The target is FUR, the ferric uptake regulation protein from Clostridiaceae, a member of a family of metal-sensing bacterial gene regulators. Its site is a mostly helical surface, bordered by loops and strands, where polar and charged groups mingle with a few nonpolar patches.

Target sequence: MNIQLLLRQNGLKITKPRETILAILREADHGMDAEWIREQAVLRGIYINLSTVYRTLDLLEELNILEKFDLGDHRYNYVLKKDHHRHTLTCEICHKSVDMDCPMTKIEELINRETGFSIKEHHLELKGVCRECAQKKERNASSQKKGA

Starting binder, a 93-residue minibinder: GDEELDRAFDRQYAESLERMEENDEIDLKRLSPRAREFLREELRENREEYREEARDARAAAESPEELEQALEDLADQFAAVLPRVLRYALRRQ

The two are predicted to dock like this:
């Protein structure tokens, strides 16, 4: 990932805080909160006040460069989004299709938090049924039960 | 000038702080001297950054109305993170 190009492509001025925060997130193998990011910047000899870290993270999340993961108590972890790719989900019953963004960034963060593993590569294959077909199946099951 | 920018920044900061006290989200009287010093330094540096970004907005604006809106948006962005900074300061004291 080229940080200066990423910033320019998103219409953002290249600043030392922005470069530093993105470099820290690029090197991270797990999600990070704002306070930890500020500490990492200090370890690199670069002082960034906490307000600037929060504003930068909010901006990058709004631009879909980062994903935000809720820790509760007004705290969040942030991860760089992986290269964007999409999945086509096709219902096994009616064969209607929907597209969705790949969800694995959040899942990899959860796995890291729960196990300590840093995920380097994944493959995702999904099979299922759409909401309408699932509801139709549920209604049919309720009609077969003794009840009204 | 810079004085006008400082007043806009200080107004938004004061409003955010007052709102948090009114909602019992923070008790400023219980901040330790170390937490107060941390917040004081945060404010000083945040004001300087606001000035720099406000100057950029002034240079880019094509009308007085665009400038006024850009400065309001900028002040809102700067004020919006204050609750998180204050909560951090309270957690660390």
């Amino acid at each position: 990932m080229n940080i200066q190009l990423l910033l320019r492509q998103n219409g953002l001025k290249i600043t030392k805080p922005r470069e530093t925060i993105l470099a820290i997130l690029r090197e991270a193998d797990h999600g990070m909160d704002a306070e930890w990011i500020r500490e990492q910047a200090v370890l690199r000899g670069i002082y960034i006040n906490l307000s600037t870290v929060y504003r930068t993270l909010d901006l990058l999340e709004e631009l879909n460069i980062l994903e935000k993961f809720d820790l509760g108590d007004h705290r969040y972890n942030y991860v760089l989004k992986k290269d964007h790719h999409r999945h086509t989900l096709t219902c096994e019953i009616c064969h209607k299709s929907v597209d969705m963004d790949c969800p694995m960034t959040k899942i990899e963060e959860l796995i890291n938090r729960e196990t300590g593993f840093s995920i380097k590569e994944h493959h995702l294959e999904l099979k299922g049924v759409c909401r309408e077909c699932a509801q139709k199946k549920e209604r049919n099951a309720s009609s077969q039960k003794k009840g009204a | 000038g810079d004085e006008e920018l400082d007043r806009a920044f200080d107004r938004q900061y004061a409003e955010s702080l007052e709102r948090m006290e009114e909602n019992d989200e923070i008790d400023l009287k219980r901040l330790s001297p170390r937490a107060r010093e941390f917040l004081r330094e945060e404010l000083r540096e945040n004001r300087e950054e606001y000035r720099e970004e406000a100057r950029d907005a002034r240079a880019a604006a094509e009308s007085p109305e665009e400038l006024e809106q850009a400065l309001e948006d900028l002040a809102d962005q700067f004020a919006a993170v204050l609750p998180r900074v204050l909560r951090y300061a309270l957690r660390r004291q």

Every structure and outcome here is a computer prediction, and none has been tested at the bench.

At the start, the binder's second helix lies along the target's Tyr47, Asn49, Leu50, Ser51, Thr52 and Arg55. Its third helix covers the target's Ser51, Tyr54 and Arg55 and reaches Glu35, Asp58 and His74. Each round makes swaps in the best design so far and is judged against it.

In round 1, the sequence containing E42I/F78Y is predicted to bind much more loosely. The binder's Glu42 hydrogen-bonds to the target's Ser51 and the backbone of Leu50 and Ser51, whereas isoleucine cannot make these bonds and finds no lasting contact. The binder's new Tyr78 adds a hydrogen bond to the target's Arg55, so the loss at 42 is the likelier cause.

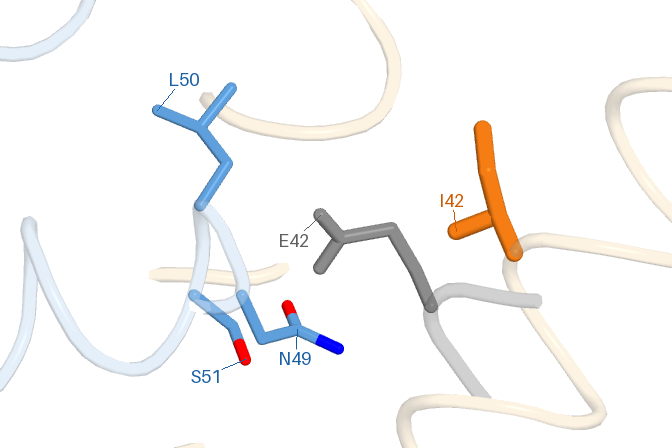
E42I beside the target's Asn49, Leu50 and Ser51, with the old side chain gray, the new one orange and the target blue. Throughout, dashed lines are the polar contacts of just the one model drawn; the text follows the consensus of the predictions, so the two can differ.

Round 2 pairs E49D/R84L, with no appreciable effect on predicted binding. The binder's shorter Asp49 loses the salt bridge to the target's Arg55 but hydrogen-bonds to Asn49 and Thr52. Binder Leu84 gives up arginine's links to the target's Asp58 and Tyr78 while still resting on Tyr54. Those polar links seem dispensable in this combination, though the starting design stays.

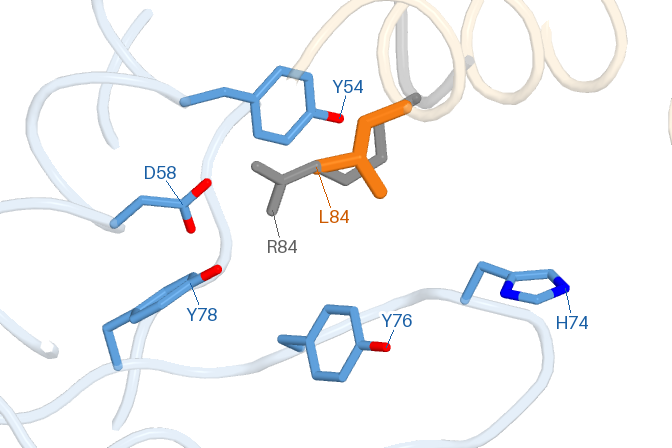
R84L with the target's Tyr54, Asp58 and Tyr78.

In round 3, the model suggests that E42K/F78I greatly diminishes binding. It finds no reliable pose, so the new contacts are unknown. Lysine reverses the charge of a binder side chain that accepted hydrogen bonds, and isoleucine removes the ring lying against the target's Arg55. Either could matter.

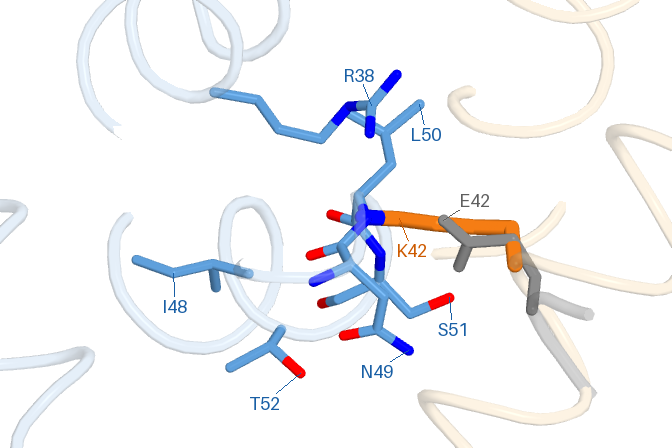
E42K, laid onto the earlier design's pose, near the target's Asn49, Leu50 and Ser51.

In round 4, predicted binding strength for R84E/V85Y is far lower than for the best design so far. The complex cannot be placed with confidence. Plausibly, the binder's Glu84 repels the target's Asp58, or tyrosine is too large for the space that binder Val85 fills against the target's Ser51 and Tyr54.

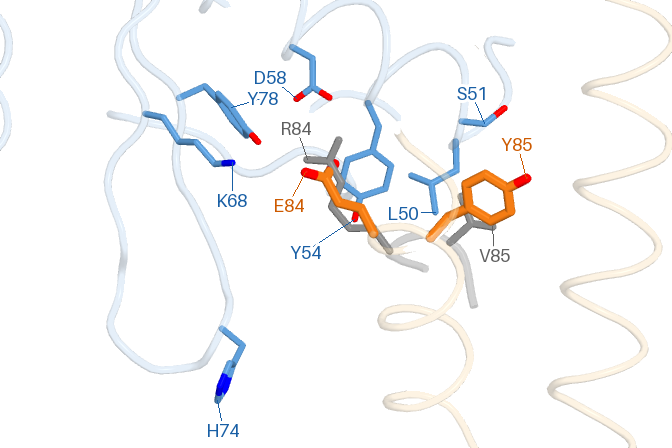
R84E/V85Y with the target's Ser51, Tyr54 and Asp58.

In round 5, the sequence containing N46D/F78Y is predicted to bind more tightly. The binder's Asn46 offers a hydrogen bond to the target's Arg55. Aspartate, similar in size but charged, makes a salt bridge there and also hydrogen-bonds to the target's Asn49 and Ser51. Binder Tyr78 lies against that arginine as phenylalanine did. The contacts point toward position 46, although neither swap is tested alone. Both are carried forward.

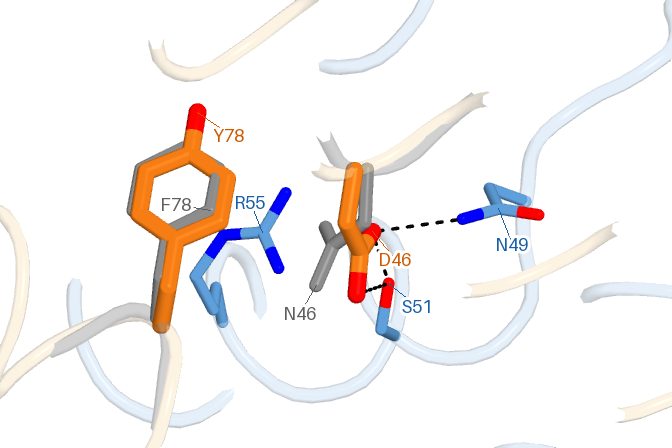
N46D/F78Y with the target's Asn49, Ser51 and Arg55.

Round 6 brings E45A/V81W, which is computed to be strongly unfavorable. The binder's Ala45 still touches the target's Asn49. Binder Trp81 keeps valine's contacts with the target's Tyr54 and Arg55, but trades Ser51 for Asp58. The salt bridge from binder Asp56 to target Lys13 also disappears, suggesting that the bulky ring may shift the whole fit.

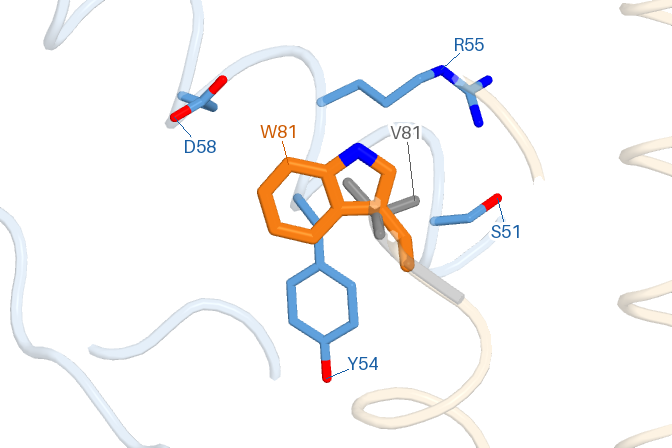
V81W among the target's Ser51, Tyr54, Arg55 and Asp58.

In round 7, the model indicates that E42L/E45Q likely enhances binding. The binder's Leu42 sheds glutamate's side-chain hydrogen bonds, keeps its backbone bond to the target's Asn49, and nestles against Asn49 and Ser51. Binder Gln45 touches the target's Tyr47 as well as Asn49. Position 42 evidently need not be polar. Leucine may fit where isoleucine did not because it branches farther from the backbone, though the surrounding sequence differs too. Both swaps join the best design so far.

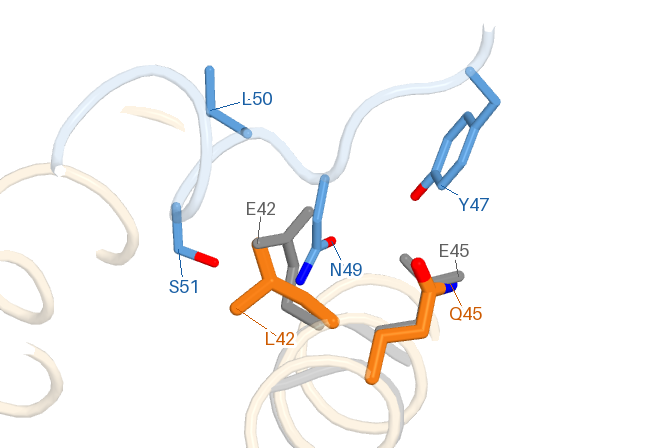
E42L/E45Q with the target's Tyr47, Asn49, Leu50 and Ser51.

In round 8, predicted binding strength for R84K/R87A seems level with the best design so far. The binder's Lys84 preserves the contact with the target's Tyr54 and the salt bridge to Asp58. It loses the hydrogen bond to the target's Tyr78, touches Tyr76 and approaches the like-charged Lys68. Binder Ala87 still reaches the target's His74, so a long side chain there appears optional. Neither swap is kept.

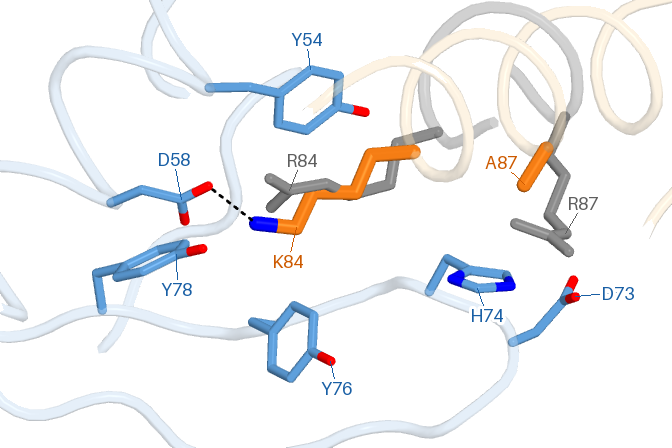
R84K/R87A with the target's Tyr54, Asp58, His74 and Tyr76.

In round 9, the sequence containing Q45K/E49I is expected to bind more loosely. The binder's Lys45 loses touch with the target's Tyr47. Binder Ile49 only grazes the target, giving up glutamate's hydrogen bond to Thr52 and salt bridge to Arg55, and binder Asp46 loses its bridge to that arginine too. Since aspartate at 49 was tolerated, this spot may need a hydrogen-bonding group more than glutamate in particular.

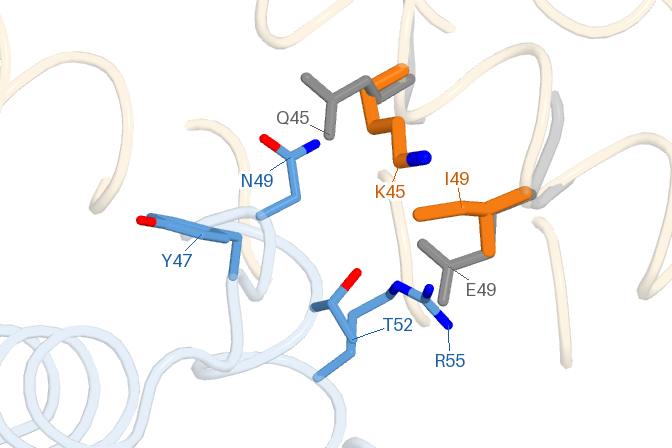
Q45K/E49I with the target's Tyr47, Asn49, Thr52 and Arg55.

Round 10 combines E18R/R84K, with essentially no computed effect. Position 18, on the binder's first helix, makes no sustained target contact with either charge. Binder Lys84 again holds the target's Tyr54 and Asp58, so the missing bond to the target's Tyr78 seems to cost little. The best design so far is unchanged.

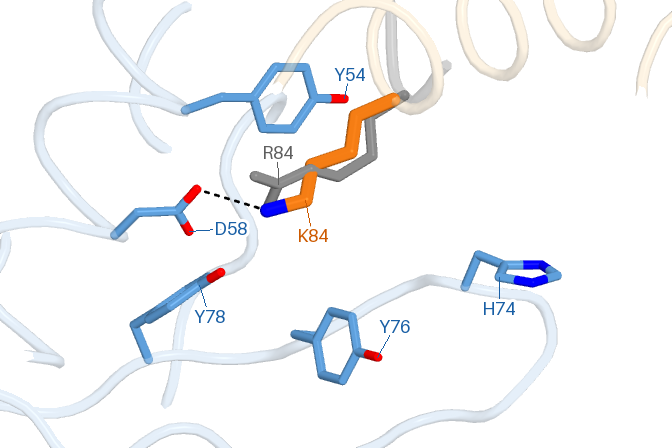
R84K near the target's Tyr54, Asp58 and Tyr78.

In round 11, the model says that A60E/R84K likely leaves binding as it is. Position 60, on the binder's second helix, has no regular partner on the target before or after. Binder Lys84 once more stands in for arginine at the target's Tyr54 and Asp58, and the pair is not adopted.

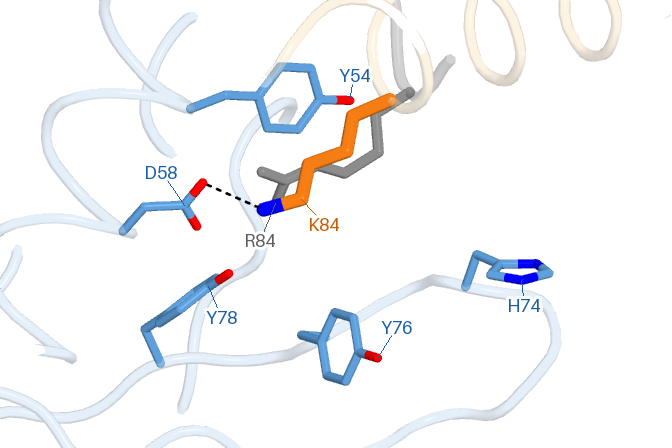
R84K beside the target's Tyr54, Asp58 and His74.

In round 12, predicted binding strength for D46E/R84G falls far below that of the best design so far. No dependable pose emerges. The extra carbon in the binder's Glu46 could misalign the links to the target's Asn49, Ser51 and Arg55. Glycine at 84 leaves no side chain to meet the target's Tyr54 and tends to loosen helices. The two effects cannot be separated.

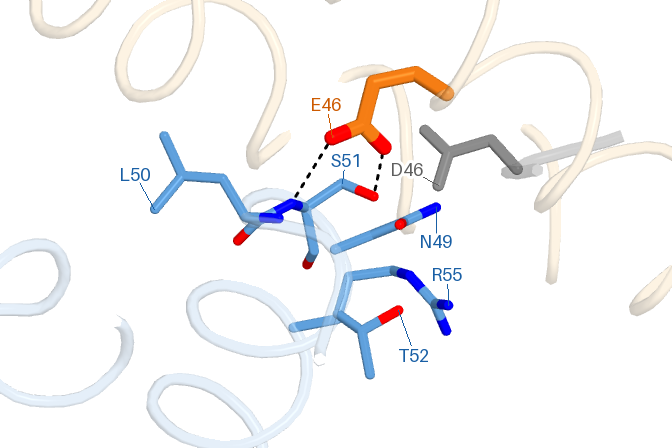
D46E with the target's Asn49, Ser51 and Arg55.

In round 13, the sequence containing F38M/Q45W is predicted to bind far more loosely. The binder's Phe38 only brushes the target's Leu50, and methionine loses even that. Binder Trp45 keeps the target's Asn49 but not Tyr47, while binder Leu42 comes away from Asn49 and Ser51. The large ring may be displacing its neighbor.

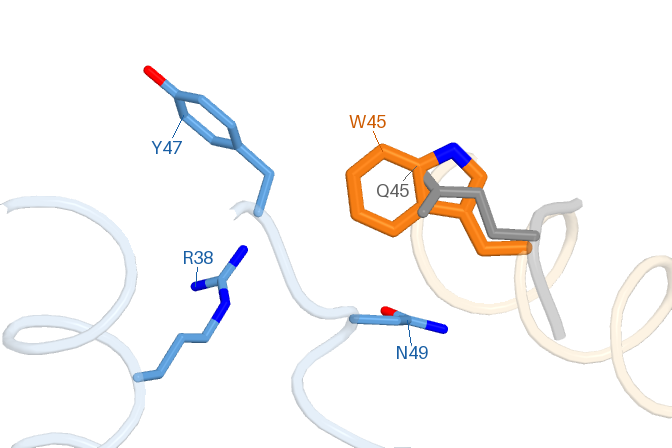
Q45W near the target's Arg38, Tyr47 and Asn49.

Round 14 introduces Q77I/V85E, which the calculation finds highly unfavorable. The binder's position on the target becomes uncertain. Its Gln77 had only a glancing contact with the target's Arg55, so suspicion falls on Glu85, which would push a charge into valine's place against the target's Ser51 and Tyr54.

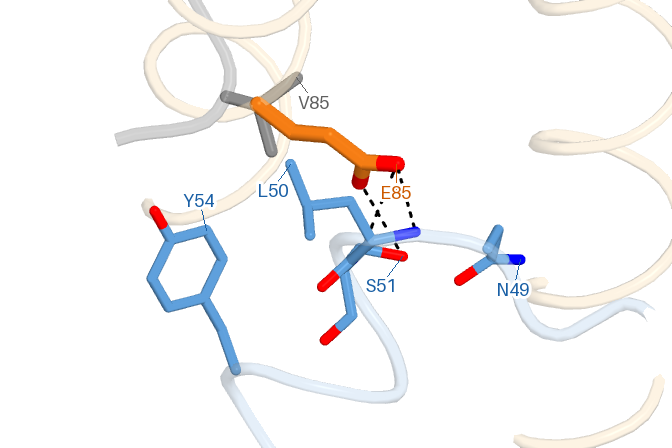
V85E with the target's Leu50, Ser51 and Tyr54.

In round 15, the model suggests that Q77Y/V81M sharply diminishes binding. There is no trustworthy pose to explain the result. Methionine, like tryptophan before it, may overfill the space that binder Val81 occupies among the target's Ser51, Tyr54 and Arg55, but the new ring at 77 could also interfere.

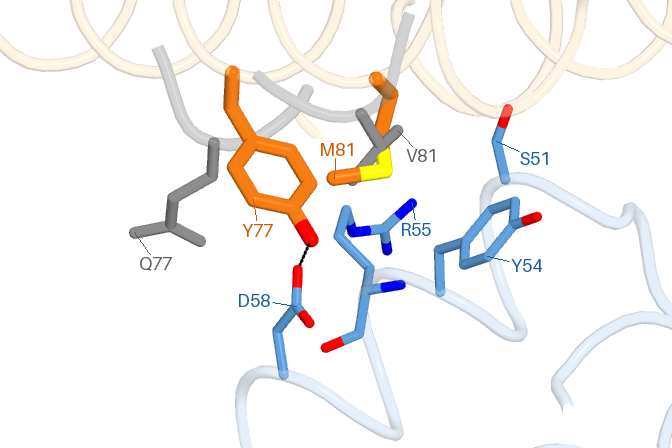
Q77Y/V81M with the target's Ser51, Tyr54, Arg55 and Asp58.

In round 16, predicted binding strength for L42K/Y88F is much lower than for the best design so far. The model cannot settle on a pose. Phenylalanine removes the hydroxyl from binder Tyr88, which lies against the target's Glu35 and Leu50. Lysine at 42 has now accompanied two large losses, suggesting that a positive charge suits the target's Asn49 and Ser51 patch poorly.

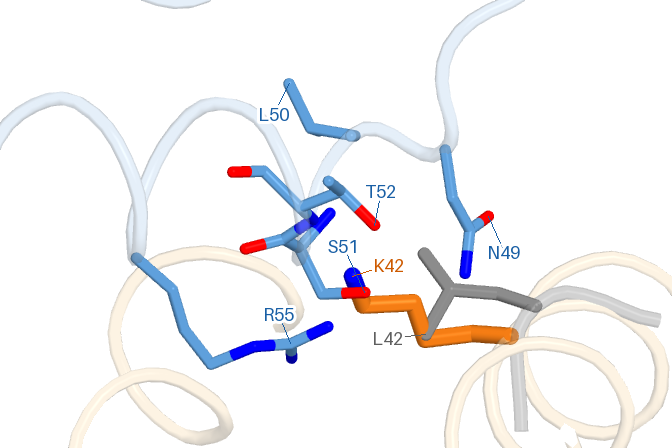
L42K, laid onto the earlier design's pose, near the target's Asn49, Leu50 and Ser51.

The best design overall comes from round 7 and carries E42L/E45Q/N46D/F78Y. It is predicted to bind far better than the start, with a confidently modelled interface.

Final binder: GDEELDRAFDRQYAESLERMEENDEIDLKRLSPRAREFLRELLRQDREEYREEARDARAAAESPEELEQALEDLADQYAAVLPRVLRYALRRQ

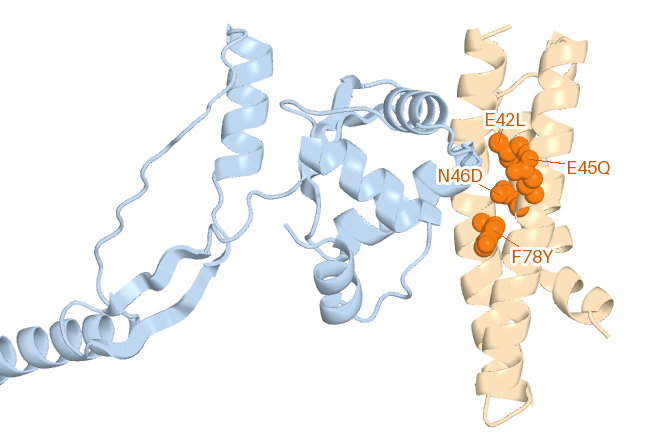
The whole final complex, with the target pale blue, the binder pale orange and the side chains that differ from the start as orange spheres.

What does this target want from a binder? Because the swaps come in pairs, preferences at single positions remain inferences. On the binder's second helix, the predictions favor leucine at 42 and glutamine at 45 against the target's Tyr47, Asn49 and Ser51. They favor aspartate at 46 to link the target's Asn49, Ser51 and Arg55, and an acidic side chain at 49 to reach Thr52.

On the third helix, they favor an aromatic ring at 78 against the target's Arg55 and compact valines at 81 and 85 over Ser51 and Tyr54. Position 84 accepts arginine, lysine or leucine, all of which touch the target's Tyr54. The binder's Tyr88 covers the target's Glu35 and Leu50, while its Arg91 and Arg92 form salt bridges with Glu35 and Glu39, though these two arginines are never varied.

The predictions argue against lysine or isoleucine at 42, tryptophan at 45, isoleucine at 49, larger side chains at 81 or 85, a negative charge at 84 or 85, and glycine at 84.